# Side-chain preferences of an antibody Fv modelled against an ArsD family protein

The surface covered by the binder combines a helical face, partly hydrophobic, with an extended stretch running to an acidic C-terminal tail. It belongs to an arsenic metallochaperone ArsD family protein from Carnobacterium divergens, and the binder is an antibody Fv.

Target sequence: MINIVYYIHEDDRVIEESINFLAFQTINNSDYQKNYTILKNEKFKTSIKYINLKNIDVINKNIKELIKKEKNCLPMVTINDNLFCKKRILTIKELSKLLDIGFNIQEQEDF

Starting Fv: VH: EVQLEESGPELVRPGTSVKISCKASGYTFTFYSIGWVKQRPGHGFEWIGDILPANGRTTNNEKFRGKAILTADTSSSTAYMQLSSLTSEDSAVYFCARNNRLFNMLDYWGQGTSVTVSS VL: DIVLTQAAFSNPVTLGASASISCRSSKSLLNSNGYAFVYWYLQKPGQSPQLLIYQALFRFSGAPDRFSGSGSGTDFTLRISRVEAEDVGVYYCAQGVQLPRTFGGGTKLEIK

Folding the sequences together gives this model.
């Protein structure tokens, strides 16, 4: 079972407005994951952890040490508790390949 | 709760224009596009186009190019469709719907706006 | 344009029985990566459409679990187990694999 965790600074508005974040939020929905489990006979877990001064001490020790060692390391993504990437979240392509999810982004025309 | 509230019914004369509004609530307006769909008896549903409010870009059905102009106002969370040079063929119910672009699906629909073009 | 063909009426069913509604496409509804982009909508009398099924198989949030989708390539089916009186309406399939988006002509569910 794949477990994906996003670690995001609590006030990061740029990440929250991105299409890649919308993709993660869409699959972080319980109804979506229930359907996925029934149809694919597999499951995954997702979570978003918003980092602030009050909760940094309750985070996994390895993650806390990474944040203290490198001040601009957020956002970070772990997969099954292993660091996958820093300073970005997963792309739509990465999510699609990792979880076998069909996204279909429709191109928009200029007017 | 996601809601799309469309403007009220329109009774208009041929050759005029009409502008339909679609006010969105219950979600982040700029994350999703808004699609517009026409329904007439005998013609079923016809997709008109989508607009992405974040940048104003549209995707249009060529059948409606020149007939329908899509706009959006992010400050009021409202999308608009203007229909021009109205004829009796434009008499229909027009729906706005939220498009989840990740699955290209129209998930939540407005209540529909009836447009009647009478001579 | 992709044409979606539906019969105008379902076979009449009694309350509590199963119903099936078919949709046939003029072209494959699989994208280049093999994912189906087929949707099922219910329009109850006097109401706007409501999404029941997306991506051919996935039940949309709030859709009753008696609705299920199946199919492949060009042939898709909506199944309704234990039909209830409130299921009366017109069922539309739709595709999102190719522009323009297109809809089937609709199938009216009949209860005998």
């Amino acid at each position: 079972m794949i477990n994906i965790v996003y670690y995001i600074h609590e006030d990061d508005r740029v990440i929250e407005e991105s299409i890649n974040f919308l993709a993660f939020q869409t699959i972080n929905n319980s109804d979506y994951q229930k359907n996925y489990t029934i149809l694919k006979n597999e499951k995954f877990k997702t979570s978003i952890k918003y980092i602030n001064l009050k909760n940094i001490d309750v985070i996994n020790k390895n993650i806390k040490e990474l944040i203290k060692k490198e001040k601009n390391c957020l956002p970070m993504v772990t997969i099954n508790d292993n660091l996958f990437c820093k300073k970005r979240i997963l792309t739509i392509k990465e999510l699609s390949k990792l979880l076998d999810i069909g996204f279909n982004i429709q191109e928009q025309e200029d007017f | 709760e996601v809601q799309l509230e469309e403007s009220g019914p329109e009774l208009v004369r041929p050759g005029t224009s009409v502008k339909i509004s679609c006010k969105a609530s219950g979600y982040t307006f700029t994350f999703y596009s808004i699609g517009w769909v026409k329904q007439r008896p005998g013609h079923g549903f016809e997709w008109i186009g989508d607009i992405l409010p974040a940048n104003g870009r549209t995707t249009n059905n060529e059948k409606f190019r020149g007939k329908a102009i899509l706009t959006a106002d992010t400050s009021s969370s409202t999308a608009y469709m203007q229909l021009s040079s109205l004829t009796s063929e434009d008499s229909a119910v027009y729906f706005c719907a939220r498009n989840n672009r990740l699955f290209n699906m129209l998930d939540y629909w407005g209540q529909g706006t009836s447009v009647t073009v009478s001579s | 344009d992709i044409v979606l063909t539906q019969a105008a009426f379902s076979n009449p069913v009694t309350l509590g029985a199963s119903a099936s509604i078919s949709c046939r496409s003029s072209k494959s509804l699989l994208n280049s990566n093999g994912y189906a982009f087929v949707y099922w909508y219910l329009q109850k009398p006097g109401q706007s459409p409501q999404l029941l099924i997306y991506q051919a198989l996935f039940r949309f949030s709030g859709a009753p679990d008696r609705f299920s989708g199946s199919g492949s390539g060009t042939d898709f089916t909506l199944r309704i187990s234990r039909v209830e009186a409130e299921d009366v309406g017109v069922y539309y399939c739709a595709q999102g694999v190719q522009l323009p988006r297109t809809f089937g002509g609709g199938t009216k569910l009949e209860i005998k």

Numbering runs sequentially along each chain and follows no antibody scheme. All structures and binding effects are model predictions, and experiments might show otherwise. Each round tests a mutation on the current lead, the best design up to that point, beginning with the starting Fv.

## CDR-H3 and CDR-L2 on the helical face

Carrying heavy F103L in round 1, the binder is probably no stronger or weaker than the current lead, and the mutation is left out. The phenylalanine, in CDR-H3, lies against target T26, Y32 and F103, whereas leucine reaches only T26. Heavy N100 gains a hydrogen bond to target T26 and light Y54 settles against target Y32, which may offset the missing ring.

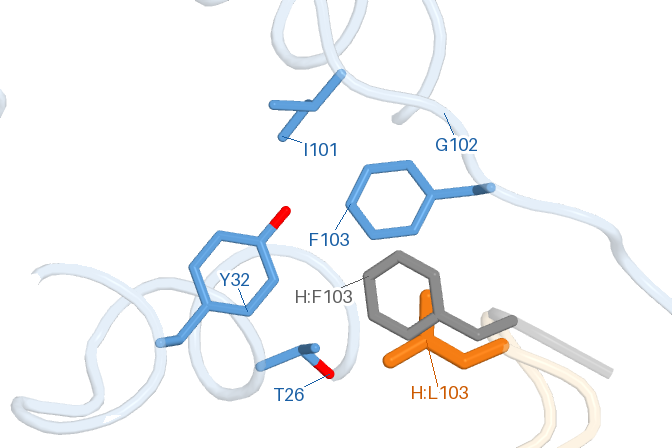
Heavy F103L near target T26, Y32 and F103, with the old side chain in gray, the new one in orange and target residues in blue. Throughout, dashed lines are the polar contacts of just the one model drawn; some don't hold up in repeat predictions, and the text doesn't count them.

In round 2, the predicted affinity with light R59T is essentially unaltered, so the current lead stays. This CDR-L2 residue hydrogen-bonds to target N35 through its backbone, which threonine does equally well. Light Y35 also adds a bond to the backbone of target D100. The arginine's length and charge appear dispensable.

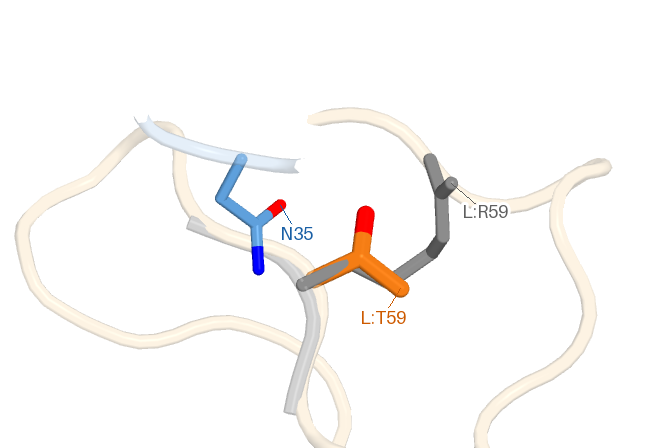
Light R59T beside target N35.

Round 3 introduces heavy F103Y, and modelled binding deteriorates relative to the current lead. No reliable pose emerges, so the tyrosine's contacts are unknown. Since phenylalanine and leucine both suit this spot by target T26, the added hydroxyl may be too polar or need too much room. Phenylalanine is retained.

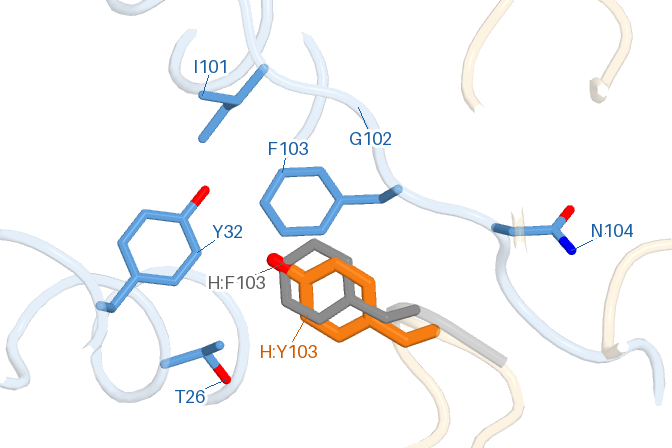
Heavy F103Y with target T26, Y32, I101 and F103.

The light S61F variant of round 4 is expected to bind less strongly than the current lead and is dropped. Serine, in CDR-L2, hydrogen-bonds to target D31. A phenyl ring cannot make that bond and would put nonpolar bulk beside a carboxylate, but the variant's placement is too uncertain to confirm this explanation.

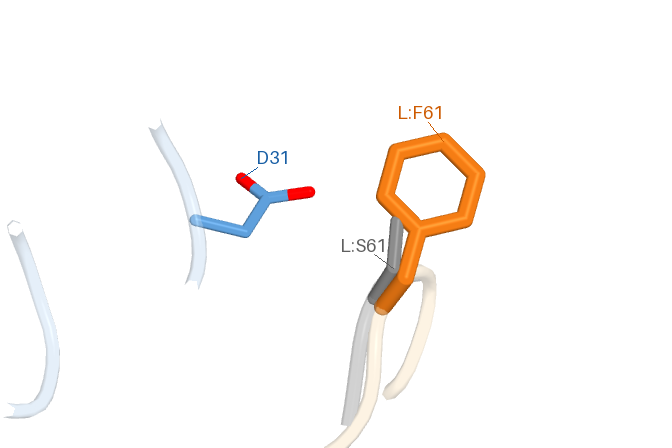
Light S61F beside target D31.

## CDR-H2 at the acidic tail

With heavy T59R in round 5, the binder is predicted to hold the target far more firmly, and this variant becomes the current lead. Threonine hydrogen-bonds to the backbone of target E107. Arginine forms a salt bridge with E107 and lies against both that residue and target F111, plausibly because its long, positive side chain suits acidic and aromatic neighbours alike.

The pose also shifts. Heavy L52 meets target F111 and heavy R57 bonds to the backbone of target D110. Less favorably, heavy D50 nears the like charge of target E107, and light S61 loses its bond to target D31. The gain may therefore reflect the whole rearrangement.

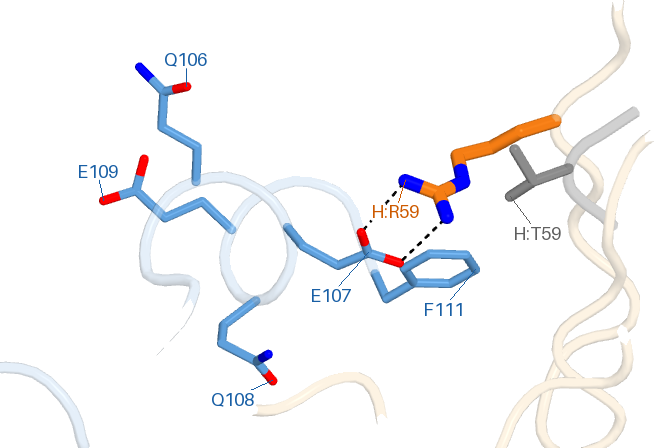
Heavy T59R among target Q106, E107, E109 and F111.

## CDR-H1 and CDR-H3 around target L22

Carrying heavy F31R in round 6, the binder probably matches the current lead in strength, and the mutation is not adopted. The CDR-H1 phenylalanine rests on target E17 and L22, while arginine hydrogen-bonds to target Q25 and the backbone of E16. Light S61 regains its bond to target D31, and heavy R101 adds a backbone bond to target N104. Polar contacts seem to be an even trade for the ring's packing.

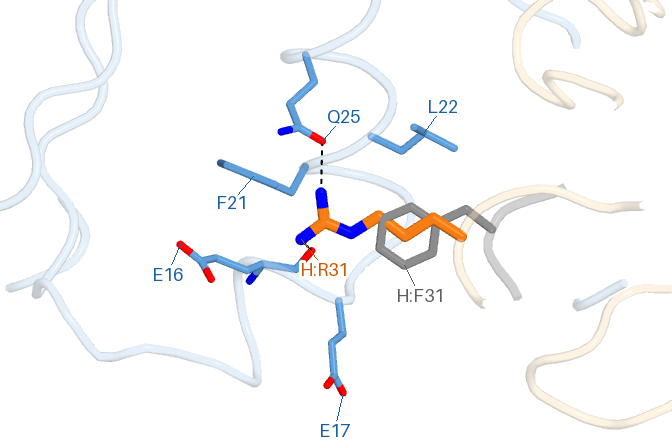
Heavy F31R near target E16, E17, L22 and Q25.

In round 7, the computed affinity with heavy L102V is greatly improved, and the variant takes over as the current lead, retaining heavy T59R. Both leucine and valine nestle among target I19, L22, A23, T26, I92 and F103, and both form a backbone-to-backbone hydrogen bond with target N104.

Because these partners are unchanged, the benefit may come from a shorter side chain letting CDR-H3 seat better in the largely hydrophobic pocket. Consistent with this, heavy N100 gains a hydrogen bond to target T26, and heavy R101 a backbone bond to target N104. Heavy F31 also exchanges target L22 for E16.

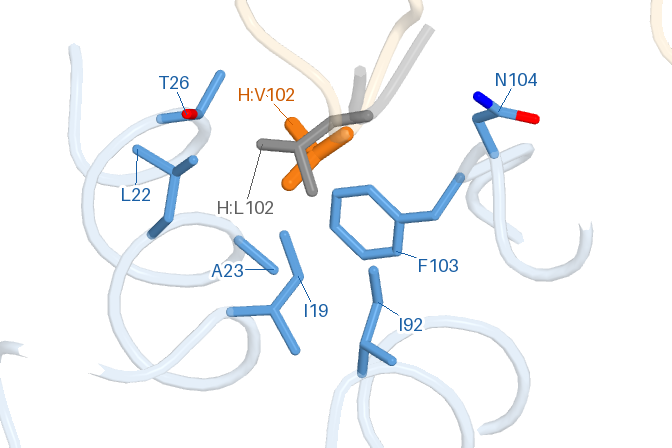
Heavy L102V among target I19, L22, A23, T26, I92 and F103.

## CDR-L2 beside target N35

Round 8 introduces light R59F, and predicted binding deteriorates sharply against the current lead, so arginine stays. The backbone bond to target N35 survives, and the ring adds packing against that residue. Light Y35 gains hydrogen bonds to target K40 and the backbone of D100, while heavy R101 loses its bond to target N104. These contacts do not readily explain so large a drop. As arginine and threonine are both accepted, a bulky aromatic group may be ill-suited here.

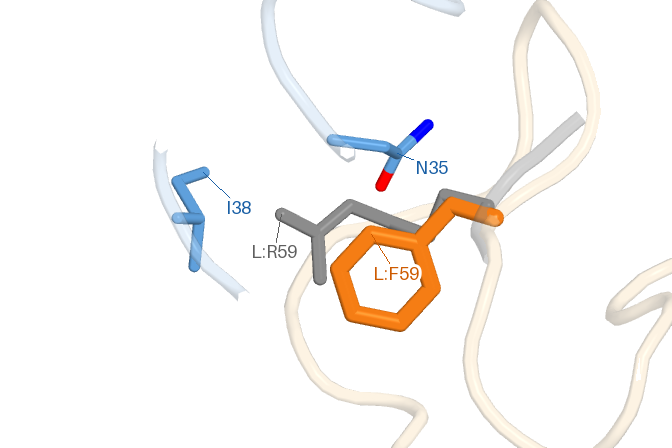
Light R59F beside target N35 and I38.

## The pocket under CDR-H3

The heavy V102F variant of round 9 is expected to bind less strongly than the current lead and is set aside. Phenylalanine keeps the backbone bond to target N104 and most of valine's partners, but no longer touches target I92. Heavy Y32 parts from target L22 and heavy R101 from target I19. Although heavy F31 and F103 find other contacts, the ring seems too large to let the loop settle.

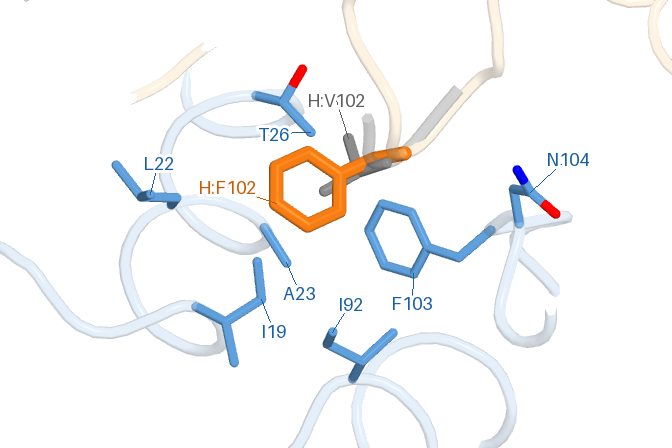
Heavy V102F among target I19, L22, T26, I92 and F103.

With heavy V102I in round 10, the binder is modelled to hold the target less firmly than the current lead, so valine remains. The backbone bond persists, but contact with target I92 is again lost, as is that between heavy R101 and target I19. Isoleucine shares valine's branching and has just one more carbon, which points to size as the constraint. Reaching I92 cannot be the whole explanation, since leucine does so too.

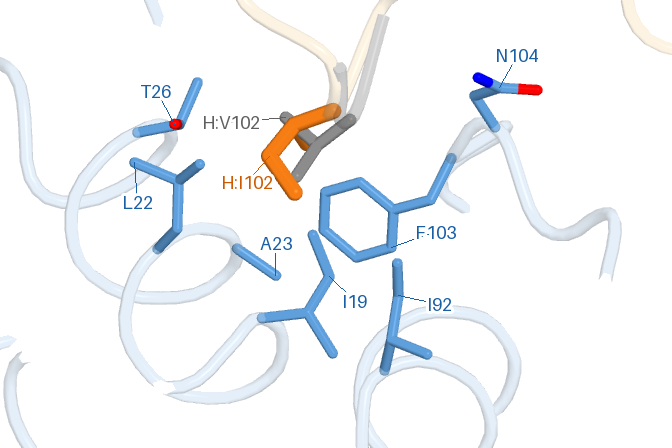
Heavy V102I among target I19, A23, T26, I92 and F103.

## The heavy chain around target F111

Carrying heavy L52Q in round 11, the binder is probably about as strong as the current lead, which is kept. Leucine and glutamine at this CDR-H2 position both rest against target F111. The contact apparently tolerates a polar side chain of similar size.

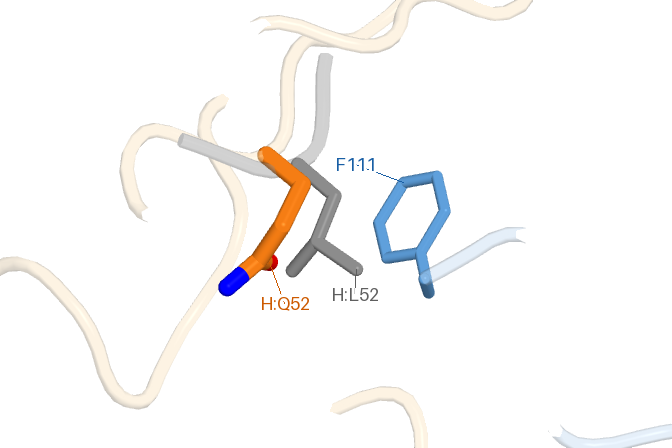
Heavy L52Q beside target F111.

In round 12, the predicted affinity with heavy S33R is severely compromised, and the mutation is discarded. The CDR-H1 serine touches target F111. Arginine instead forms a salt bridge with target E107, as does heavy R101, but heavy L52, R59 and R101 all lose contact with F111. The long side chain seems to displace the terminal phenylalanine, at a cost the salt bridges do not repay.

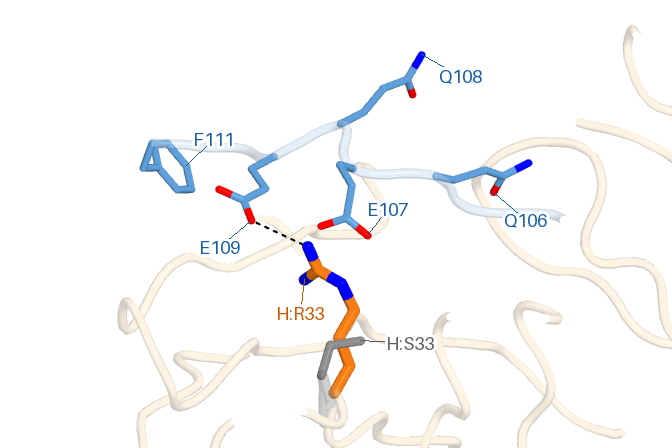
Heavy S33R near target Q106, E107 and F111.

## CDR-L2 beside target D31

Round 13 introduces light S61T, and computed binding holds steady, leaving the current lead in place. In that lead, serine once more touches and hydrogen-bonds to target D31, and threonine does the same. Taken with the phenylalanine result, this suggests that a small hydroxyl-bearing residue suits the site, with room for an extra methyl group.

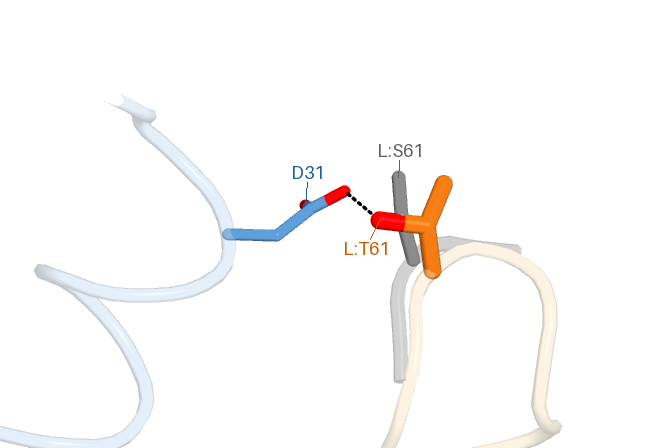
Light S61T beside target D31.

## CDR-H2 along the tail

The heavy R59M variant of round 14 is predicted to bind less strongly than the current lead and is not carried forward. In that lead, arginine lies against target F111 without its earlier salt bridge. Methionine keeps F111 and adds target Q106 and D110, while heavy S33 and D50 gain hydrogen bonds to Q106. However, heavy R101 loses target F111 and N104, and heavy V102 loses target I92. Arginine's charge or flat guanidinium group may help arrange the tail in a way that supports CDR-H3.

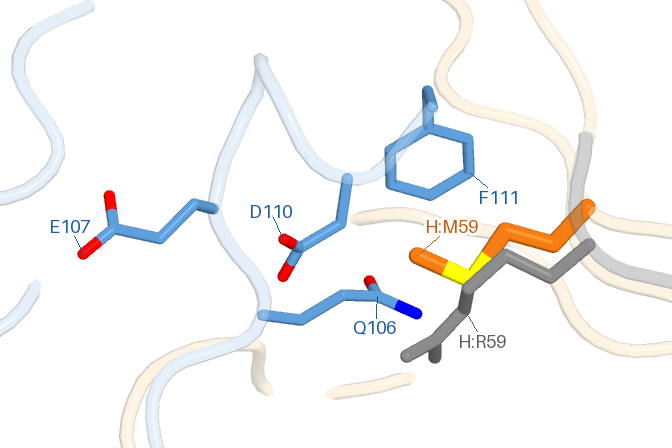
Heavy R59M near target Q106, E107, D110 and F111.

## The resulting interface

The best design overall combines heavy T59R and heavy L102V. It is predicted to bind far more strongly than the starting Fv, and its interface is modelled with confidence.

Final Fv: VH: EVQLEESGPELVRPGTSVKISCKASGYTFTFYSIGWVKQRPGHGFEWIGDILPANGRTRNNEKFRGKAILTADTSSSTAYMQLSSLTSEDSAVYFCARNNRVFNMLDYWGQGTSVTVSS VL: DIVLTQAAFSNPVTLGASASISCRSSKSLLNSNGYAFVYWYLQKPGQSPQLLIYQALFRFSGAPDRFSGSGSGTDFTLRISRVEAEDVGVYYCAQGVQLPRTFGGGTKLEIK

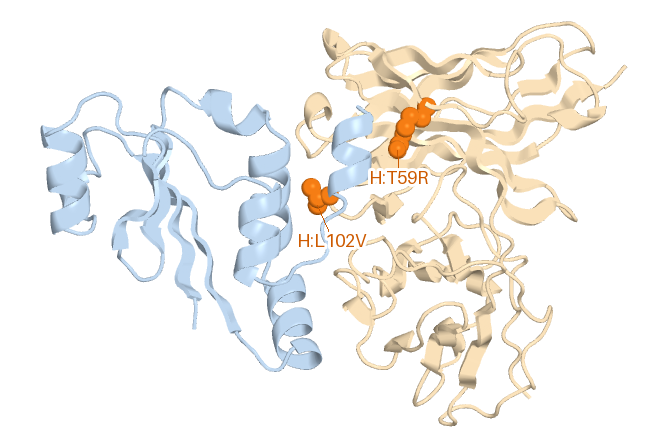
The final complex, with the target in pale blue, the binder in pale orange and the side chains of heavy T59R and L102V as orange spheres.

The predictions favor a compact hydrophobic residue at heavy 102, in the pocket formed by target I19, L22, A23, T26, I92 and F103. Valine does better there than leucine, isoleucine or phenylalanine. Next to it, heavy 103 suits phenylalanine or, as tested in the starting Fv, leucine, but not tyrosine.

At the tail, they favor enclosing target F111, with arginine at heavy 59 in preference to threonine or methionine. Serine at heavy 33 is best kept, since arginine there disrupts the enclosure despite the acidic surroundings. Heavy 52 accepts leucine or glutamine, and heavy 31, over on the helical face, accepts phenylalanine or arginine.

On the light chain, the models favor serine or threonine at position 61, facing target D31, and arginine or threonine at position 59, whose backbone bonds to target N35. Phenylalanine is best avoided at both. The untested light Y35, Q55, L57 and F58 support the rest of this side of the interface. Overall, the predictions favor side chains that preserve the seating of CDR-H3 and the packing around target F111 over those that simply add bulk or charge.